Designing a minibinder for a Nocardioides response regulator

The target is a response regulator transcription factor from Nocardioides.

Target sequence: MTSPVSTVAVVSPLDVVSAGLTAMLSHHPDRVAVVELSTGADAHDPDVILYDAVGLHQGDGADLEFYVNSTVSAVLVVSQDLRPDLAARALARGADGFFSLGVDDDELLSAVLSATPVGVGVAATSGAVGSTDAEAVGHRLGHDVGLTPREVDVLSLITQGLSNQEIAERSYLSINSVKTYIRSAYRRIGVSSRSQAVVWCLQHGFSSDRSA

Starting minibinder sequence: GYTFRYYPPGESEPIEGLTLEELEALVADLPDDTTLIIEAVLGGNVYFFLMPRRNYDQFVEAWEEFLAELERQQ

In silico complex, binder last:
């Protein structure tokens, strides 16, 4: 039974923007839940992060890059004045898209629901498991929970500290494909954030040492 | 190489594989307050866009600036 409640976090240096978007989304509690970004053991990557483009001027974009590289959330940039230069910069830094703040309540809801990652199975790559029995200790990684070889690879790279972009580059995948594999891995091991995944992996035989 | 997907209002399946010219033709006559839902497909990445029709030209400008920035980065 899939729940239609999408989780969304709002990131803006302007309290009026945060409060306004939160108020609009709160009109649809059966469809969306506004959450705060958190860290630690209780961390939970939201489905969507709404990132106010004003933050690109104030923080040089480092926080945008953090959300793109350290969460599996869809990152949508929002702008009141649709500034093509800011939108282009956000996309170049890995944002998943943008929308105008000049939207009404139903349009904002539609943006969040449309951007919410849908449950895409991992069956497309599950049949490519190669034999790894020669290294029995290392070859038990994730077998008990049914992780695919690609999911083991991305979890291993996460444990080594690679960002989503670095994983994409090393694996010859798009950043969207990387996020999809990570979401699937999170579901299989029962975690909801990068920090939780690293803890789980270290407890289950993954190494934090970078290769090469 | 990039293409667009356009999701017409009230339909569950997008029109895919669109060039920018084909996308323009599909949205040209829509009312200014029509919400556009567009995805751009580039190099295995899919980008999501939602804006009113009146902002379509700004969307195109943003997309073209993004492509120019990617060329500068190689």
């Amino acid at each position: 039974m899939t729940s239609p409640v999408s989780t969304v976090a709002v990131v803006s240096p302007l309290d009026v923007v945060s409060a306004g978007l939160t108020a609009m989304l709160s009109h649809h509690p059966d469809r969306v839940a506004v959450v705060e970004l958190s860290t630690g053991a209780d961390a939970h990557d939201p489905d969507v992060i709404l990132y106010d483009a004003v933050g690109l001027h104030q923080g040089d974009g480092a926080d945008l890059e953090f959300y793109v590289n350290s969460t599996v959330s869809a990152v949508l940039v929002v702008s009141q004045d649709l500034r093509p230069d800011l939108a282009a910069r956000a996309l170049a830094r890995g944002a998943d898209g943008f929308f105008s703040l000049g939207v009404d309540d139903d349009e904002l809801l539609s943006a969040v629901l449309s951007a919410t990652p849908v449950g895409v199975g991992v069956a497309a790559t599950s049949g490519a498991v190669g034999s790894t029995d020669a290294e029995a200790v290392g070859h038990r990684l994730g077998h008990d929970v049914g992780l695919t070889p690609r999911e083991v690879d991305v979890l291993s790279l996460i444990t080594q500290g690679l960002s989503n972009q670095e994983i994409a580059e090393r694996s010859y995948l798009s950043i969207n494909s990387v996020k999809t594999y990570i979401r699937s891995a999170y579901r299989r091991i029962g975690v909801s954030s990068r920090s939780q995944a690293v803890v789980w992996c270290l407890q289950h035989g993954f190494s934090s040492d970078r290769s090469a | 190489g990039y293409t667009f997907r356009y999701y017409p209002p009230g339909e569950s399946e997008p029109i895919e594989g669109l060039t920018l010219e084909e996308l323009e033709a599909l949205v040209a006559d829509l009312p200014d307050d029509t919400t556009l839902i567009i995805e751009a497909v580039l190099g295995g990445n899919v980008y999501f866009f939602l804006m009113p029709r009146r902002n379509y030209d700004q969307f195109v400008e943003a997309w073209e600036e993004f492509l120019a920035e990617l060329e500068r980065q190689q």

Nothing here is measured in a lab: both the structures and the effect of each change are computed predictions.

Problem: How does changing the binder's Leu50 to Phe and Glu61 to Leu affect predicted binding?

Solution: It leaves binding about as is, so the starting design remains the parent sequence. On the binder's fourth strand, Phe50 keeps the backbone hydrogen bond to target Phe98, adds one to Ser100, and trades contact with Ser110 for Phe99 and Ser114. Binder Phe48 loses Ser114, which may offset that gain. On the binder's second helix, Leu61 rests on target Pro84 as the glutamate does.

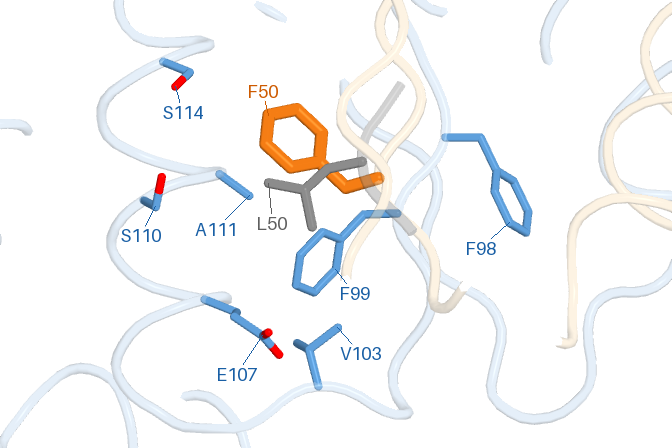
Leu50 to Phe, with the old side chain gray, the new one orange, and target residues including Phe99, Ala111 and Ser114 blue. The close-ups each come from a single predicted structure, whose polar contacts are dashed; a bond that most other predictions lack is treated as absent in the text.

Problem: Does changing binder Asn45 to Glu bring stronger predicted binding than the parent sequence has?

Solution: No, the two roughly match, and the change is dropped. This strand residue swaps a hydrogen bond to the target's Ile175 backbone for bonds to Ser174 and Asn176, while binder Gly44 loses its bond to Ser174. It looks like an even trade.

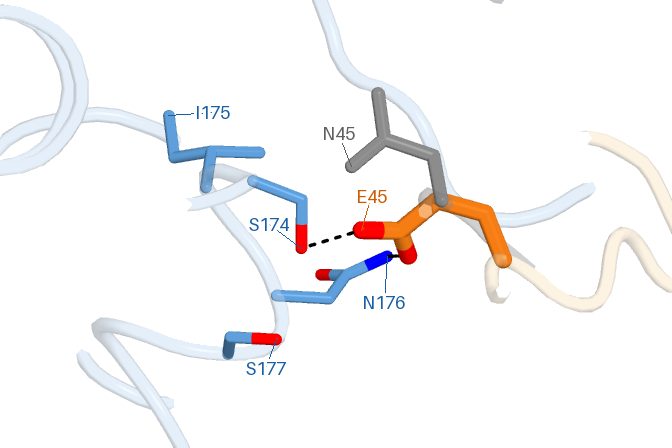
Asn45 to Glu beside target Ser174, Ile175 and Asn176.

Problem: In what direction, if any, would changing binder Ile37 to Glu and Phe59 to Asp move predicted binding?

Solution: Sharply downward, and the parent sequence stays. In the parent, helix residue Phe59 lies against target Phe98, while Ile37, on the third strand, has no lasting target contact. The variant cannot be placed reliably. Putting a charge at an aromatic contact is a plausible cause, though this round cannot separate the changes.

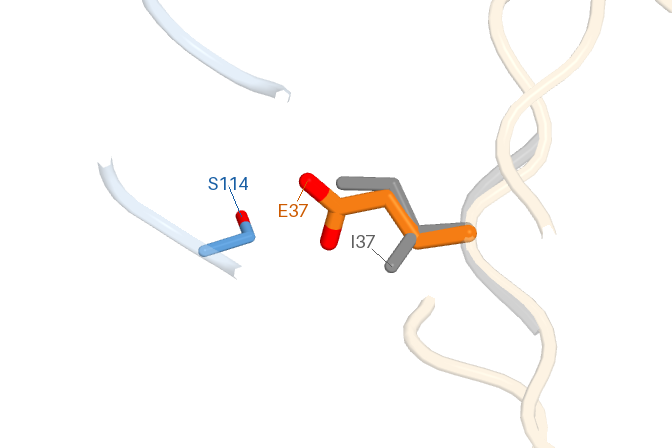
Ile37 to Glu, overlaid on the parent's pose near target Ser114.

Problem: In which direction does changing binder Gln58 to Val push modelled binding?

Solution: Downward, so Gln58 stays. The glutamine sits on the second helix against target Leu82, and with valine the binder's placement becomes uncertain. A short, branched side chain may reach Leu82 poorly or suit the helix less well.

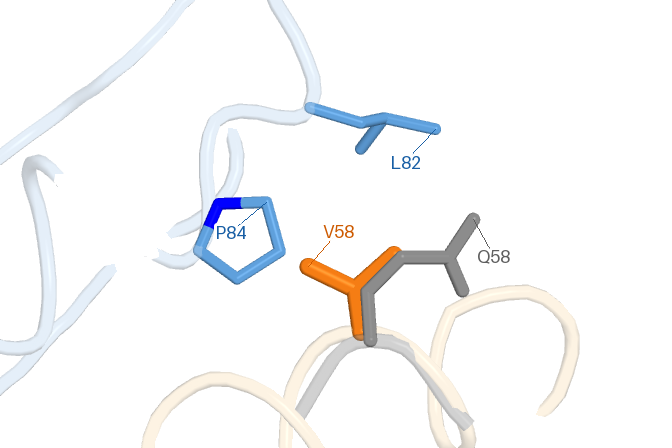
Gln58 to Val near target Leu82 and Pro84.

Problem: What do the binder changes Asn45 to Thr and Leu50 to Tyr do to predicted binding?

Solution: They leave it much the same, and neither is kept. Thr45 gives up the hydrogen bond to target Ile175 and only grazes Ser174 and Asn176. Tyr50 adds hydrogen bonds to target Ser100 and Ser114 and reaches Phe99. The effects may cancel, or both may be small.

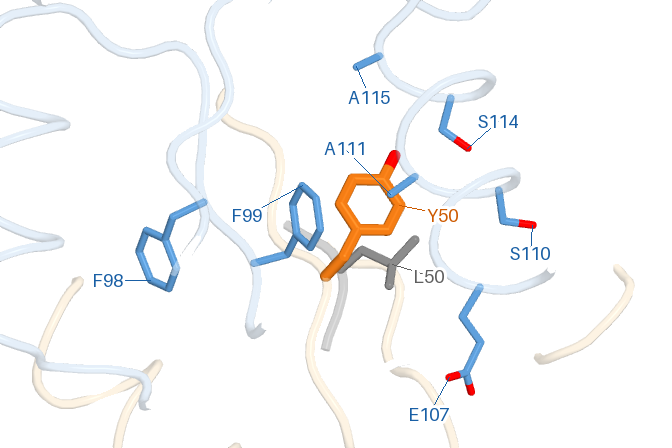
Leu50 to Tyr among target Phe99, Ala111 and Ser114.

Problem: Is the binder expected to hold more tightly after changing its Tyr47 to His and Phe49 to Ser?

Solution: No, predicted binding weakens greatly, and both changes are dropped. In the parent sequence, both strand residues cover target Leu91, and Phe49 also meets target Phe98. The variant has no dependable docked structure, probably because smaller, more polar side chains cover this hydrophobic patch poorly.

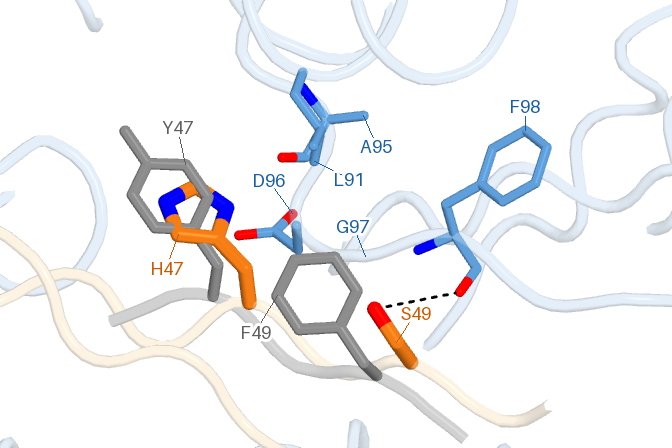
Tyr47 to His and Phe49 to Ser near target Leu91 and Phe98.

Problem: Which way, if any, would changing binder Met51 to Phe and Ala62 to Leu move computed binding?

Solution: Upward, and both enter the parent sequence. Strand residue Phe51 brushes target Ser100, where methionine has no persistent contact. On the helix, Leu62 keeps target Pro84, loses Phe98 and gains Leu82 and Ala87. Extra hydrophobic contact may help, but neither change can take the credit alone.

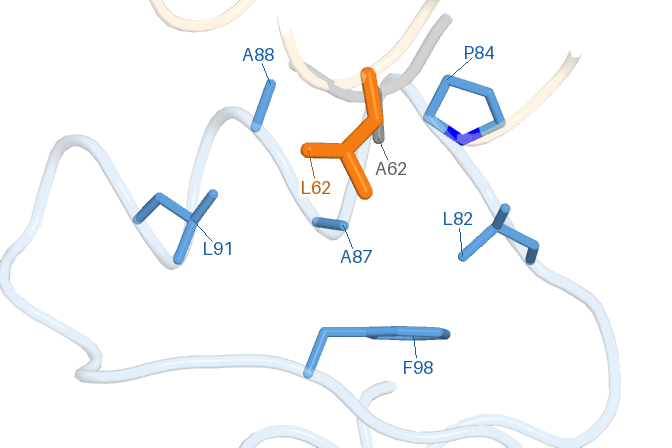
Ala62 to Leu among target Leu82, Pro84 and Ala87.

Problem: In which direction does changing only binder Leu50 to Tyr push predicted binding now?

Solution: Downward, so leucine stays. Both residues form backbone hydrogen bonds with target Phe98 and Ser100 and touch Phe99 and Ala111, and tyrosine adds Ser114. These contacts don't explain the loss. The earlier neutral result with tyrosine involves a different parent and a second change.

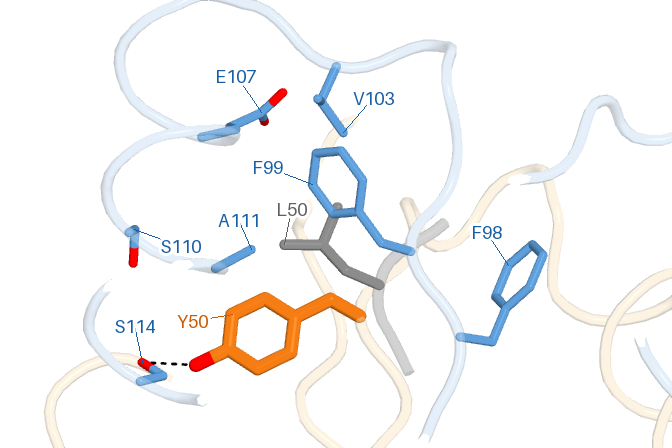
Leu50 to Tyr near target Phe99, Val103, Ala111 and Ser114.

Problem: How does changing binder Gln58 to Ala and Phe66 to Tyr affect modelled binding?

Solution: It erodes binding, and neither change is kept. Both helix positions retain their target partners: Leu82 for Ala58, and Ala88, Leu91 and Ala92 for Tyr66. Binder Tyr47 even gains target Asp96. Alanine may cover Leu82 less fully, or the tyrosine hydroxyl may sit poorly in nonpolar surroundings.

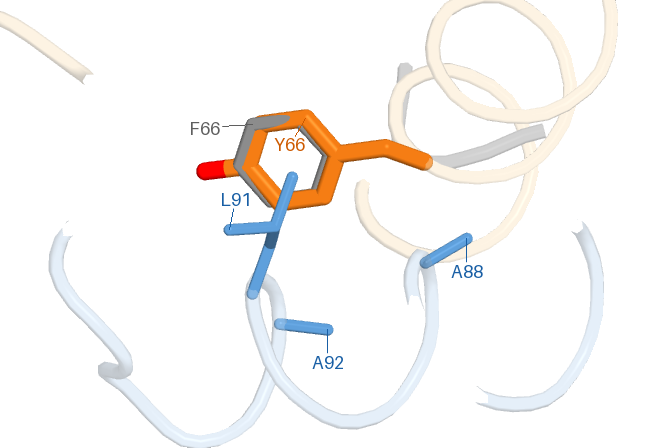
Phe66 to Tyr facing target Ala88, Leu91 and Ala92.

Problem: Does changing binder Asn55 to Glu and Glu65 to Leu strengthen predicted binding?

Solution: Yes, and both are carried forward. Loop residue Glu55 keeps target Leu82 and adds a hydrogen bond to Ser100. Helix residue 65 shifts from target Ala88 to Pro84 and Asp85, and binder Leu50 picks up target Val103. The new bond could help, as could removing a negative charge near Asp85.

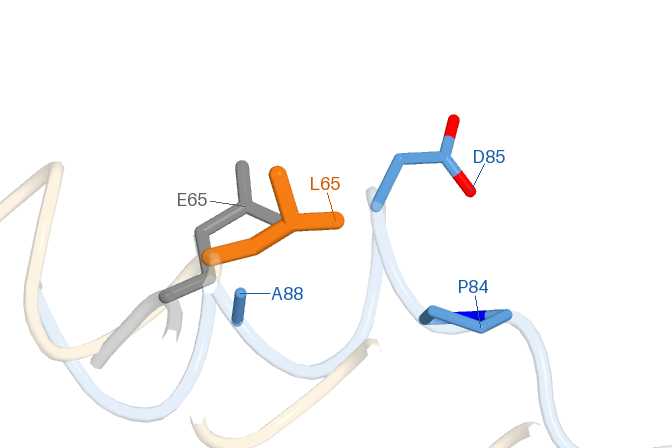
Glu65 to Leu beside target Pro84, Asp85 and Ala88.

Problem: In what direction, if any, would changing binder Arg54 to Glu move predicted binding?

Solution: It stays about level, so Arg54 remains. This loop arginine only skims target Gly102, and glutamate makes no lasting contact, although binder Val46 gains a backbone hydrogen bond to target Asn176. The position seems too peripheral for charge reversal to matter.

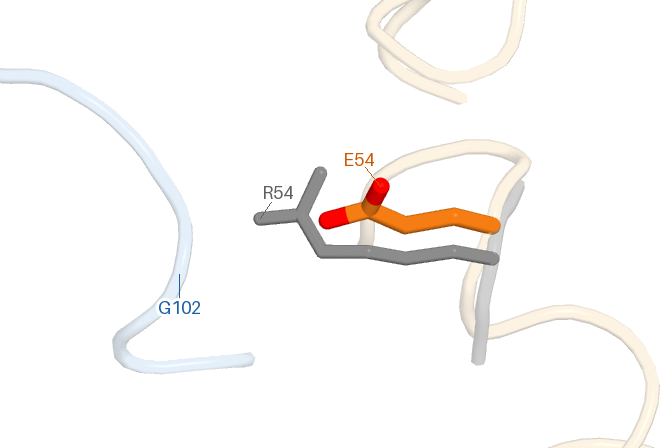
Arg54 to Glu near target Gly102.

Problem: Where does changing only binder Leu50 to Phe push computed binding?

Solution: Nowhere much, and the parent sequence stands. Phe50 preserves the backbone pairing and trades target Val103 for Ser114. Small gains appear elsewhere, but binder Phe48 loses target Ala111 and Ser114, suggesting that the two rings compete for one surface.

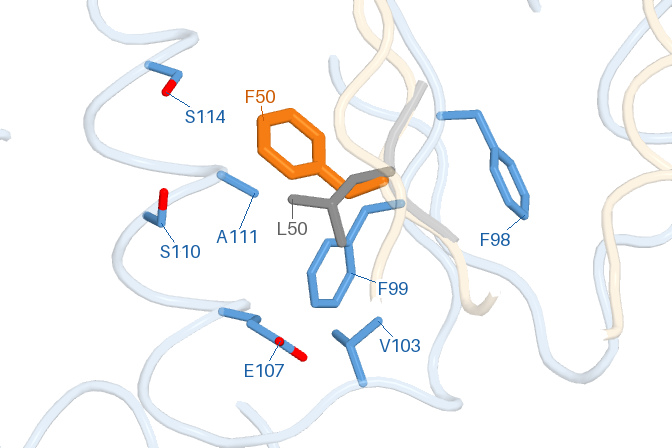
Leu50 to Phe among target Phe99, Val103, Ala111 and Ser114.

Problem: What does changing binder Leu62 to Ala do to predicted binding?

Solution: It boosts binding, and alanine returns to the parent sequence. Ala62 keeps target Pro84 and loses Ala87, while binder Tyr47 and Trp63 gain target Leu91 and binder Glu55 gains target Asp81. The neighbours may settle better without leucine. In hindsight, Phe51 may account for the earlier paired gain, though the background differs.

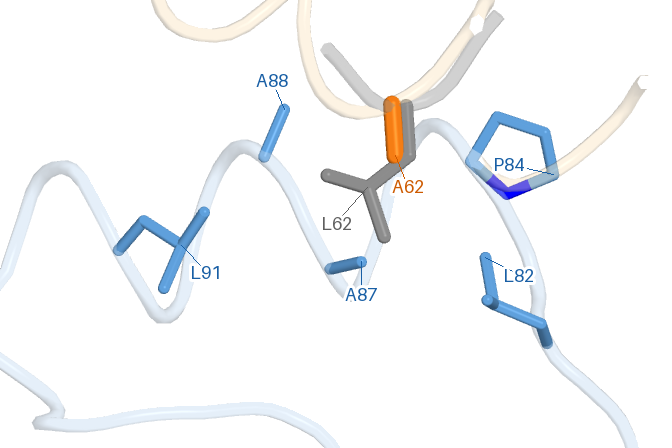
Leu62 to Ala near target Pro84, Ala87 and Leu91.

Problem: Does changing binder Phe49 to Glu give stronger modelled binding than the parent sequence has?

Solution: No, it weakens severely, so Phe49 stays. Glutamate still touches target Phe98 but loses Leu91. The likely cost is replacing a hydrophobic ring with a charge on a nonpolar patch, which also fits the round containing Ser49.

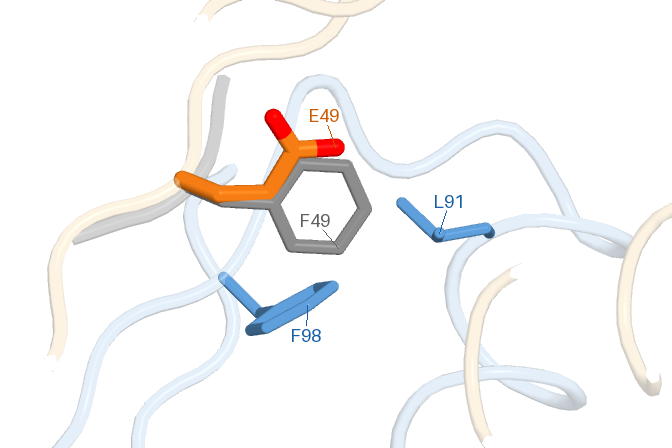
Phe49 to Glu against target Leu91 and Phe98.

Problem: Which way, if any, would changing binder Ile37 to Asn move predicted binding?

Solution: Upward, and Asn37 joins the parent sequence. Neither side chain touches the target consistently, and binder Phe48 merely exchanges target Ala111 for Asp96. The contacts offer no clear explanation, so the effect may be indirect.

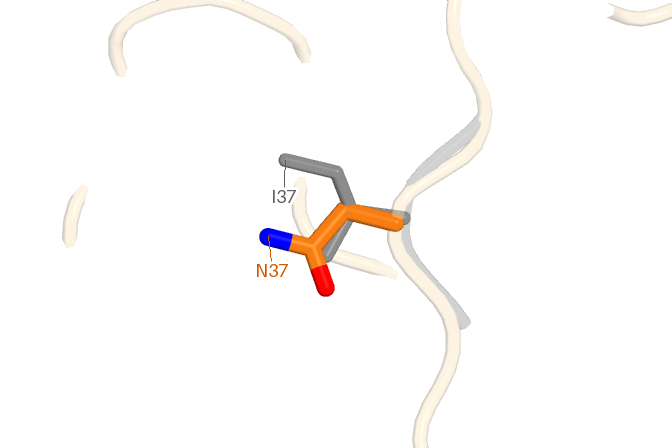
Ile37 to Asn, with no target residue close enough to draw.

Problem: In which direction does changing binder Ala62 to Met push predicted binding?

Solution: It stays roughly put, and alanine is kept. Beyond target Pro84, Met62 reaches Leu82, Ala87, Ala88 and Leu91. However, binder Trp63 loses Leu91, and binder Glu55 loses its hydrogen bond to target Ser100 and sits near the like charge of Asp81. The gains and losses appear to balance.

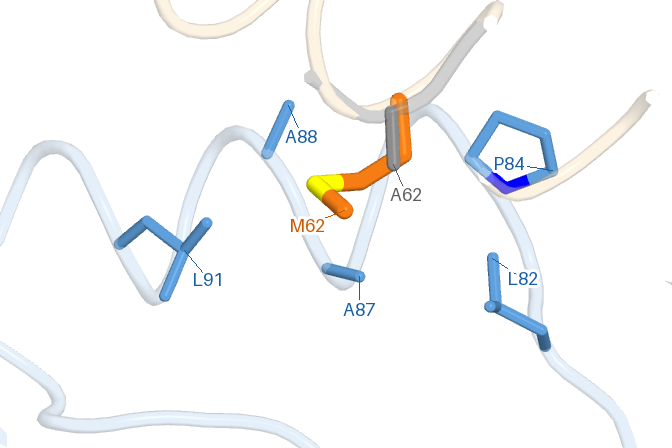
Ala62 to Met among target Leu82, Pro84, Ala87, Ala88 and Leu91.

The best design in the series carries Ile37 to Asn, Met51 to Phe, Asn55 to Glu and Glu65 to Leu. It is predicted to bind far better than the start, with a confidently modelled interface.

Final sequence: GYTFRYYPPGESEPIEGLTLEELEALVADLPDDTTLNIEAVLGGNVYFFLFPRREYDQFVEAWELFLAELERQQ

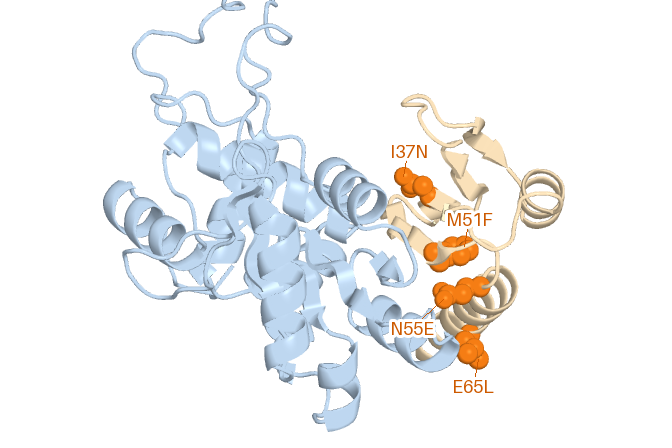
The whole final complex, with the target pale blue, the binder pale orange and side chains that differ from the start as orange spheres.

The predictions favor a binder whose strand pairs, through the backbones of Phe48 and Leu50, with target Asp96, Phe98 and Ser100. Hydrophobic side chains surround that pairing. Binder Phe48 and Leu50 meet target Phe99, while the binder's aromatic Tyr47, Phe49, Trp63 and Phe66 gather on target Leu91, with the clearest evidence for Phe49. Leucine suffices at binder position 50, where phenylalanine adds nothing and tyrosine can hurt.

Around target Leu82 and Pro84, the favored binder has glutamine at 58, alanine or methionine rather than leucine at 62, and the jointly tested Glu55 and Leu65, the former hydrogen bonding to target Ser100. Away from direct contact, asparagine is preferred to isoleucine at binder position 37, and positions 45 and 54 tolerate the polar swaps tried. The predictions argue against replacing the aromatics facing target Leu91 and Phe98 with charged or small polar residues, and against assuming that a larger side chain helps just because it touches more.